# A nanobody against an Algoriphagus marincola response regulator

A phenylalanine on one of the target's helices lay at the centre of this binding site, surrounded by side chains from the starting nanobody. The target was a two-component signal transduction response regulator from Algoriphagus marincola, possibly a single domain of it. Every structure and binding outcome here was predicted by computation, and none was measured.

Target sequence: MTEKQIHTVVVDDDKHYLFLHEFLIKKSNLCQDPVSLISGELAKDYLKKNYQTDQQFLIFLDIYMPNLDGWAVLDFIESSFKTLNIKVILVSSSVNKDDKAKSKEYASVIDYVEKPLLMSHLKDLQKQLF

Starting nanobody: QVQLVESGGGLVQAGGSLRLSCAASGATSNMIMMTWFRQAPGKEREFVAAVIVESGRTTYLPSVKGRFTISRDNAKNTVYLQMSSLKPEDTAVYYCGGIVAGARNPGGYYTYWGQGTQVTVSS

Here is the predicted structure of the unmutated complex.
Amino acid sequence: MTEKQIHTVVVDDDKHYLFLHEFLIKKSNLCQDPVSLISGELAKDYLKKNYQTDQQFLIFLDIYMPNLDGWAVLDFIESSFKTLNIKVILVSSSVNKDDKAKSKEYASVIDYVEKPLLMSHLKDLQKQLF
Amino acid sequence: QVQLVESGGGLVQAGGSLRLSCAASGATSNMIMMTWFRQAPGKEREFVAAVIVESGRTTYLPSVKGRFTISRDNAKNTVYLQMSSLKPEDTAVYYCGGIVAGARNPGGYYTYWGQGTQVTVSS
Repeated sequence: MTEKQIHTVVVDDDKHYLFLHEFLIKKSNLCQDPVSLISGELAKDYLKKNYQTDQQFLIFLDIYMPNLDGWAVLDFIESSFKTLNIKVILVSSSVNKDDKAKSKEYASVIDYVEKPLLMSHLKDLQKQLF
Repeated sequence: QVQLVESGGGLVQAGGSLRLSCAASGATSNMIMMTWFRQAPGKEREFVAAVIVESGRTTYLPSVKGRFTISRDNAKNTVYLQMSSLKPEDTAVYYCGGIVAGARNPGGYYTYWGQGTQVTVSS
């Protein structure tokens, strides 16, 4: 972990949550320079351009976005890349058991949480990954 | 426990300027972010600008970037929105918002809204 950087990405079409989550991720010391993307389309483009097999990616991915939603981004990730170095945390304004069950069908997904992200959860995640 | 009071709205000609103020009072010691939203009649509330209290970092709706400036006075717990080069499409009720970290709710946040102040830009 200390020899390779974890590329932390936040994807949310709501600029309010995007800006808040960027701040919380930095404040928790999880990542000092997270990448903020306002759409699923930008998330796809970012990964196409920047994915490398020797790098680790942690993605906070909003489920419900216009046009290309979080599920579609997950489908793209798992069809296009080796998922061992991409870990996804799905976020939603409202959690439910159907979406939680669906999230478990994706190898890259490590958690499913309600937004806004909690500082305590980000610090717990930081301990788990480092 | 936090009260937000907006002021500074009014009627202004296109191309003009206004400065909105939002005074925060009450249990404001854990305020982490202050925001401006706006809502035009028949439209959904739209994000305009935000500032992170600790760092002073700001972000803006793209259509207002370069025309609007969010700032704060830490001593007065007041956030401002300096609006210039105003256009008729900027006509809306402007709301101040605040996010406060809750000590009583572990890891939780409280969101507060003001009553809003009307900005009307005539052509």

Residues are numbered sequentially along each chain, not by an antibody scheme. The central phenylalanine was the target's Phe19, with His16, Leu20, Phe23 and Leu24 nearby, the charged Glu22, Lys26 and Lys27 at the edge, and a second patch running from Pro116 to Ser120. Each variant was made from the working design, the best one so far, and compared with it.

## CDR2 and the Phe19 helix

Given tyrosine in place of the binder's Glu54, the model expected greatly diminished binding. This CDR2 glutamate had packed against the target's Lys27 and formed a salt bridge with it, whereas the variant could not be placed with confidence. Tyrosine has no negative charge to offer a lysine, which may explain the loss.

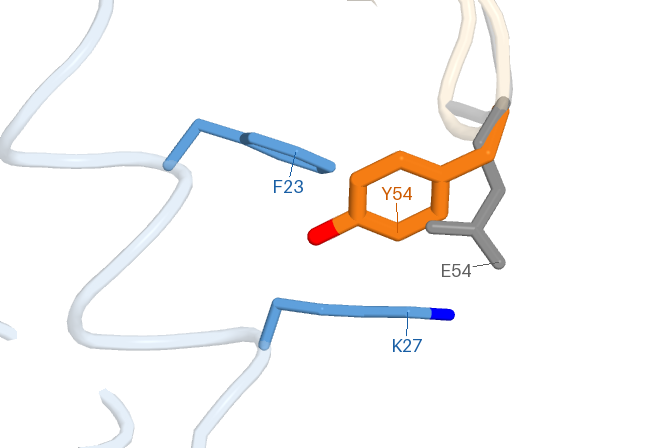
Tyrosine (orange) in place of Glu54 (gray), overlaid on the earlier pose, with target Phe23 and Lys27 in blue. Here and below, any dashes link polar atoms that lie close in one sampled model; the discussion ignores those that don't recur across predictions.

With arginine in place of Ile52, also in CDR2, the predicted interface was far less stable. Isoleucine had rested against the target's Phe19 and Phe23, and no reliable pose emerged without it. A long, charged side chain was probably a poor substitute for a compact hydrocarbon beside these rings.

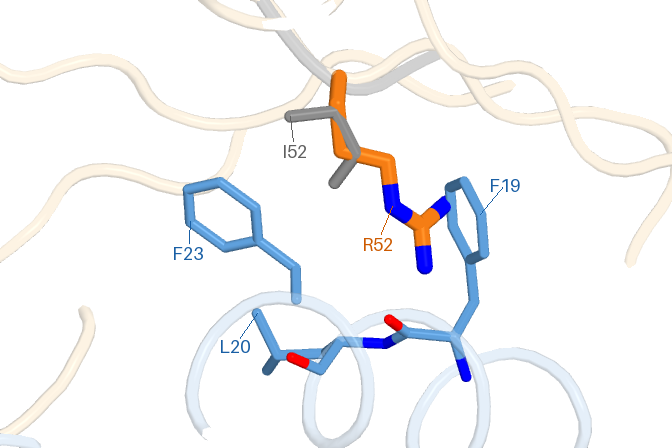
Arginine in place of Ile52, overlaid on the earlier pose, near target Phe19, Leu20 and Phe23.

The variant with histidine in place of Arg57 was predicted to bind far worse. This CDR2 arginine had lain against the target's Phe19 and paired with Glu22, despite the like charge of Lys26 nearby. Shorter and mostly neutral, histidine perhaps could not reproduce those contacts, and the variant's position was uncertain.

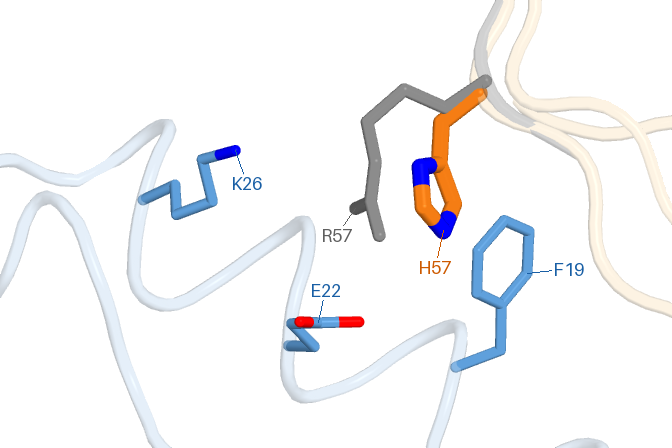
Histidine in place of Arg57, overlaid on the earlier pose, near target Phe19, Glu22 and Lys26.

## The two patches, reached by CDR3 and CDR2

When phenylalanine was introduced in place of Tyr109, predicted binding declined sharply. This CDR3 tyrosine had packed against the target's Leu24, Pro116 and Leu118, but the variant found no dependable pose. The mutation removed only a hydroxyl, suggesting that this group mattered, although those packing contacts did not show why.

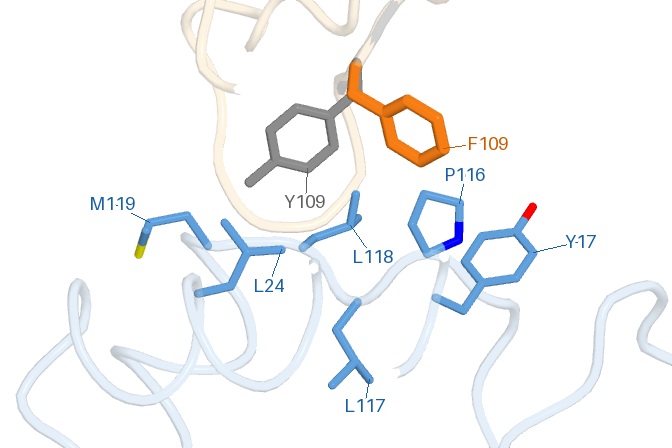
Phenylalanine in place of Tyr109, overlaid on the earlier pose, near target Leu24 and Pro116 to Met119.

Given leucine in place of Ile52, the model expected diminished binding, though the drop was smaller than with arginine. The contacts with the target's Phe19 and Phe23 could no longer be assigned confidently. Leucine matches isoleucine in size and hydrophobicity but branches farther from the backbone, so shape seemed to count as well.

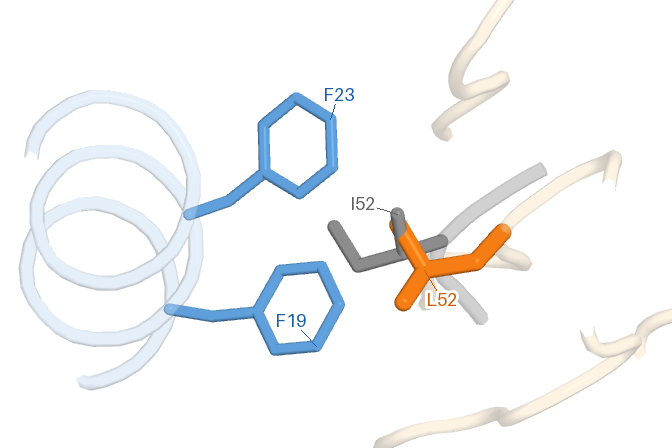
Leucine in place of Ile52, near target Phe19 and Phe23.

With tyrosine in place of Arg57, the modelled interface was much less stable, and the pose was unresolved. A ring might in principle stack on the target's Phe19, but tyrosine, like histidine, lacks the flexible chain and dependable positive charge that arginine had presented to Phe19 and Glu22.

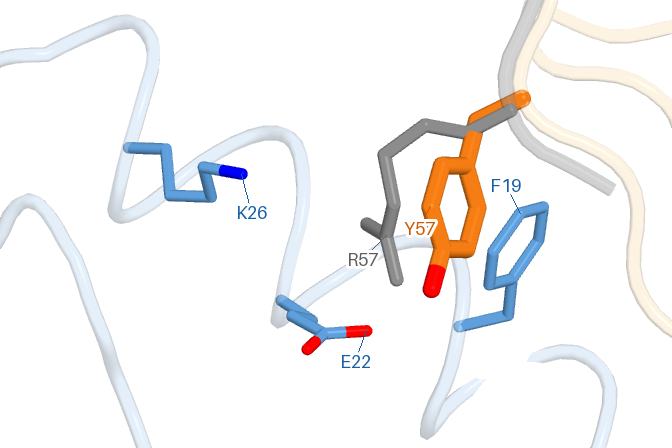
Tyrosine in place of Arg57, overlaid on the earlier pose, near target Phe19, Glu22 and Lys26.

The variant with aspartate in place of Thr59 and phenylalanine in place of Tyr109 was predicted to bind far worse. Thr59, in CDR2, had touched the target's Phe19, an unpromising neighbour for a carboxylate, and no trustworthy pose remained. Phe109 alone had already caused a large drop, however, so the aspartate's own effect was unknown.

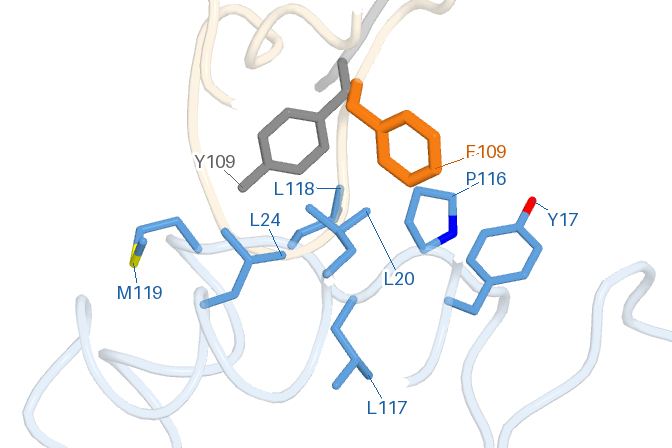
Phenylalanine in place of Tyr109 in the double variant, overlaid on the earlier pose, near target Leu20, Leu24 and Pro116 to Met119.

When isoleucine was introduced in place of Gly107, predicted binding held about steady. This CDR3 glycine had grazed the target's Leu118, Met119 and Ser120, and isoleucine only brushed Leu118 and Ser120. There was apparently room for a side chain, but this one made no firm contact and was not kept.

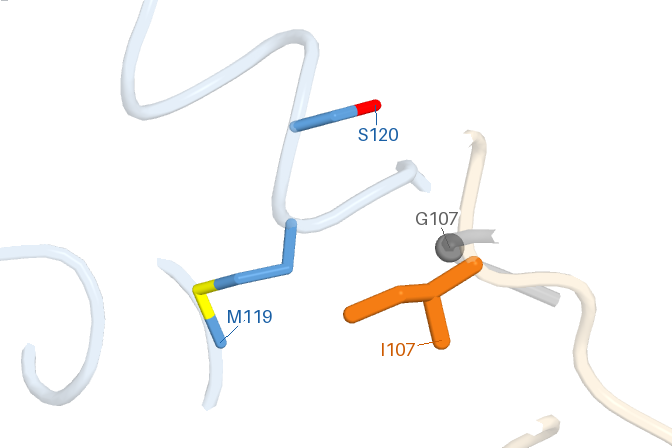
Isoleucine in place of Gly107, near target Met119 and Ser120.

Given glutamate in place of Arg57 and phenylalanine in place of Tyr109, the model expected greatly diminished binding and offered no convincing pose. Reversing the charge at 57 could suit the target's Lys26 but would oppose Glu22. Once again, the presence of Phe109 prevented a separate judgement of the other mutation.

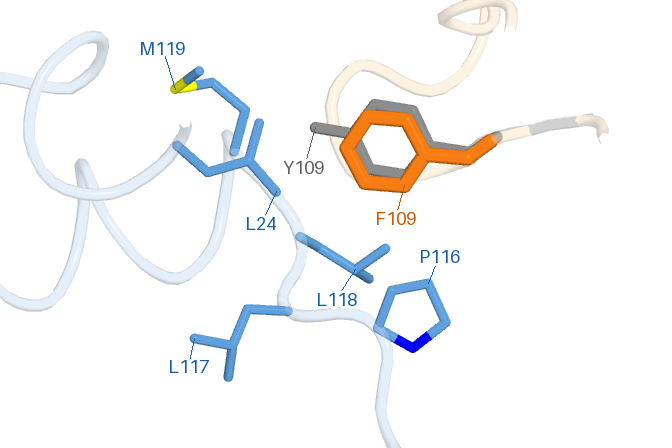
Phenylalanine in place of Tyr109 in the Glu57 variant, overlaid on the earlier pose, near target Leu24 and Pro116 to Met119.

## Around Phe19 and Leu20

With asparagine in place of Ala50, the predicted interface was far less stable. The methyl group of this CDR2 alanine had sat against the target's Phe19, and the variant had no well-defined pose. A larger, polar amide may have crowded the ring while finding no hydrogen-bond partner. The starting nanobody remained the working design.

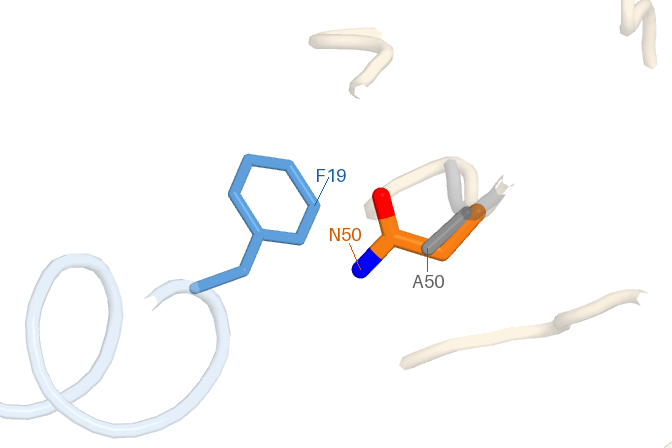
Asparagine in place of Ala50, overlaid on the earlier pose, beside target Phe19.

The variant with leucine in place of Ile99 was predicted to bind better and became the working design. In CDR3, isoleucine had only skimmed the target's His16 and Leu20, whereas leucine packed against Leu20, plausibly because its branch lies farther out. Elsewhere, the binder's Glu54 gained contact with target Phe23, its Tyr109 gained a hydrogen bond to the backbone of target Leu117, and its Met33 lost contact with target His16. The benefit may therefore have involved a resettling of the whole interface.

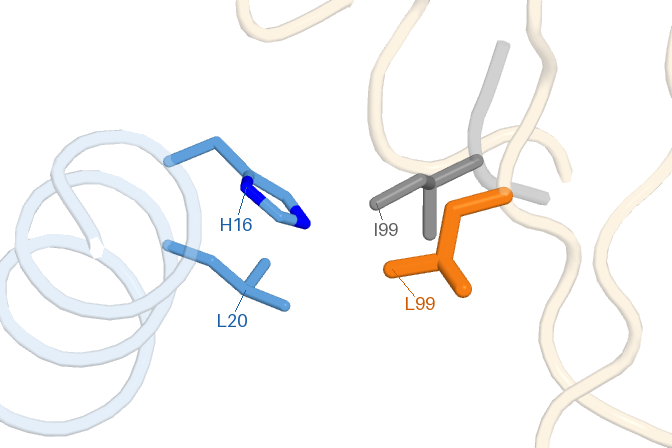
Leucine in place of Ile99, near target His16 and Leu20.

When lysine was introduced in place of Ile52, predicted binding fell steeply, and the nanobody could not be reliably positioned. As with arginine, a charged chain had replaced the isoleucine beside the target's Phe19 and Phe23. Both had fared worse than leucine, consistent with a need for hydrophobicity first and exact shape second.

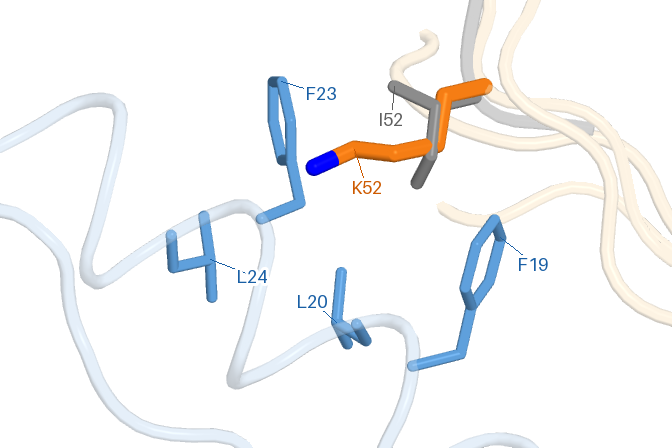
Lysine in place of Ile52, overlaid on the earlier pose, near target Phe19, Leu20, Phe23 and Leu24.

## Ser120, Phe23 and their surroundings

Given phenylalanine in place of Gly107, the model expected diminished binding. Glycine had been in slight contact with the target's Leu118 and Ser120, while the new ring packed against Ser120. Added contact was thus no guarantee of improvement. Since isoleucine had been tolerated, the larger, rigid ring may have suited this polar spot poorly.

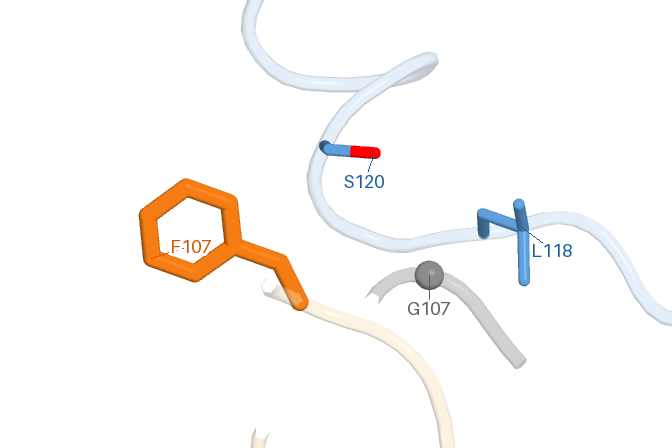
Phenylalanine in place of Gly107, near target Leu118 and Ser120.

With phenylalanine in place of Ile32, the modelled interface was much less stable. In the working design this CDR1 isoleucine packed against the target's Phe23, but the variant's pose was doubtful. Two aromatic rings can pair well, so the difficulty was more likely size or shape than hydrophobicity.

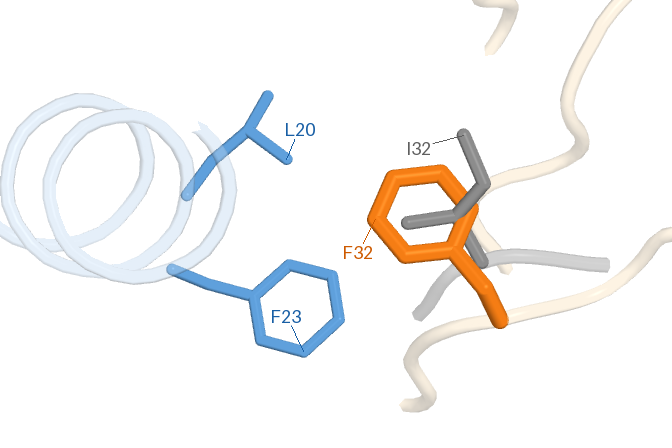
Phenylalanine in place of Ile32, near target Leu20 and Phe23.

The variant with methionine in place of Ile32 and serine in place of Arg57 was predicted to bind far worse, with no secure pose. Either mutation could have been responsible. Methionine altered the shape facing the target's Phe23, and serine was probably too short to reach Phe19. By now Arg57 no longer showed its salt bridge to Glu22, so its value may have lain substantially in packing.

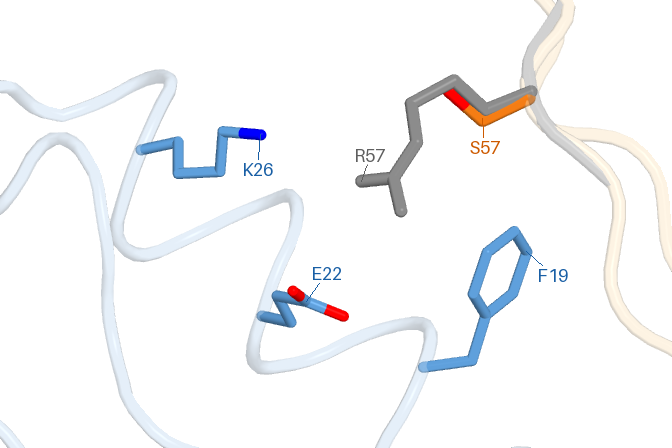
Serine in place of Arg57 in the double variant, overlaid on the earlier pose, near target Phe19, Glu22 and Lys26.

## CDR3 and the Pro116 to Ser120 patch

When valine was introduced in place of Tyr109, predicted binding declined sharply. Tyrosine had packed against the target's Pro116, Leu117 and Leu118 and hydrogen-bonded to the Leu117 backbone, none of which could be confirmed for valine. Taken with the phenylalanine variant, this suggested a need for a hydroxyl held out on a ring.

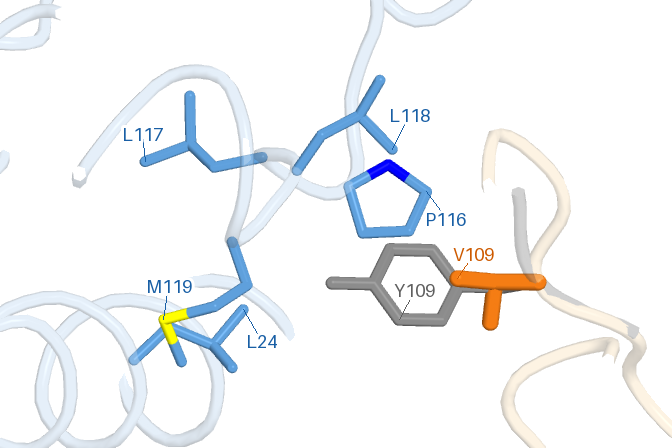
Valine in place of Tyr109, overlaid on the earlier pose, near target Leu24 and Pro116 to Met119.

Given asparagine in place of Ser55 and aspartate in place of Gly107, the model expected improved binding, and both were carried forward. In CDR2, Ser55 had made no lasting contact, while asparagine brushed the target's Phe23. Aspartate packed against the target's Ser120, which glycine had merely grazed. A small polar group may have suited that spot better than a hydrocarbon, but neither mutation was tested alone.

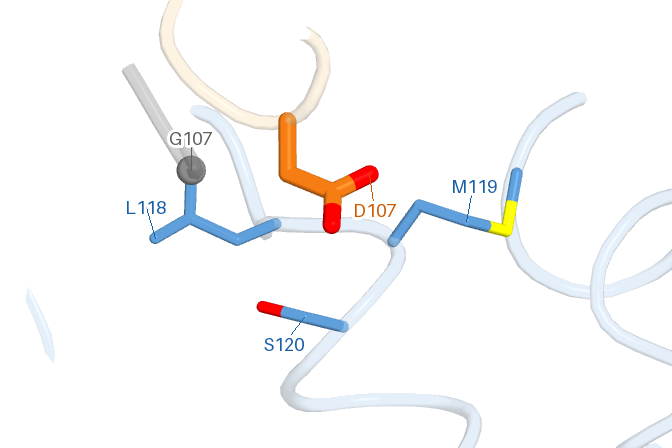
Aspartate in place of Gly107 in the double variant, near target Leu118, Met119 and Ser120.

With glycine in place of Arg104, the predicted interface was more stable, and the mutation was kept. Neither residue at this CDR3 position made steady contact with the target. The binder's Asp107, however, gained packing against target Leu118 and hydrogen bonds to the backbone of Met119 and Ser120. Glycine permits backbone angles unfavourable to other residues and may have let the loop settle closer.

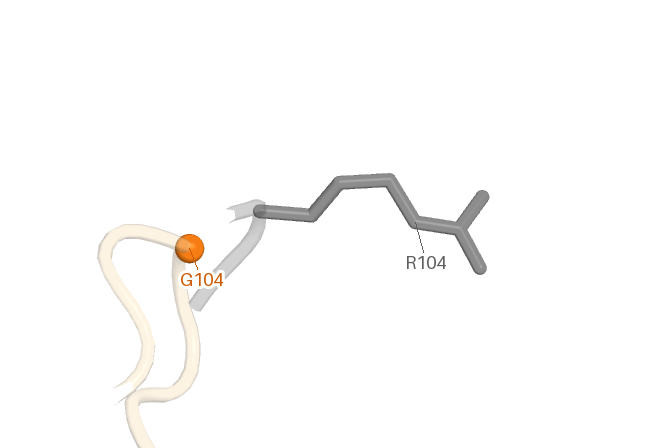
Glycine in place of Arg104, with no target residue close enough to be drawn.

## What the target wants from a binder

The best design carried Asn55, Leu99, Gly104 and Asp107. It was predicted to bind far better than the starting nanobody, with a confidently modelled interface.

Best design: QVQLVESGGGLVQAGGSLRLSCAASGATSNMIMMTWFRQAPGKEREFVAAVIVENGRTTYLPSVKGRFTISRDNAKNTVYLQMSSLKPEDTAVYYCGGLVAGAGNPDGYYTYWGQGTQVTVSS

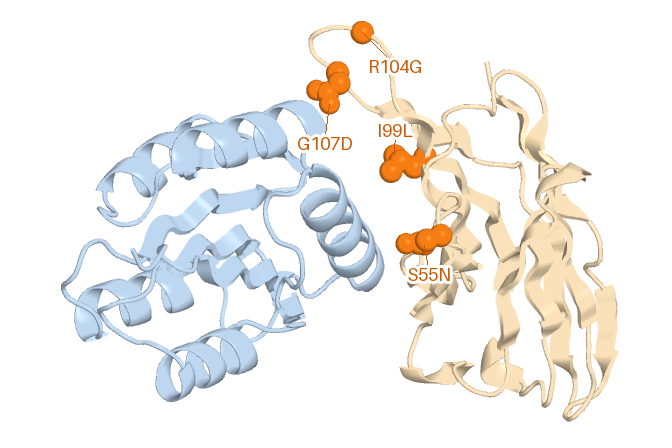
The final complex, with the target pale blue, the binder pale orange and side chains that differ from the start shown as orange spheres.

On the helical face, the predictions favored closely fitted hydrophobic side chains: the binder's Ala50 against target Phe19, Ile52 against Phe19 and Phe23, Ile32 against Phe23, and Leu99 against Leu20. At the edge they favored a long arginine at 57 along Phe19, and a glutamate at 54 paired with Lys27. The binder's Met33 and Thr59 also met Phe19, and its framework Phe37 and Phe47 met His16, though none was varied alone.

At the second patch, the predictions favored side chains able to combine packing with hydrogen bonds. Binder Tyr109 bonded to the backbone of target Leu117, and Asp107, with a flexible glycine at 104, bonded to the backbone of Met119 and Ser120.

The predictions argued against charge or altered branching at 52, a larger polar group at 50, and phenylalanine at 32 or 107. They also disfavored trading the charged residues at 54 and 57 for rings, or giving up the tyrosine at 109, even for phenylalanine.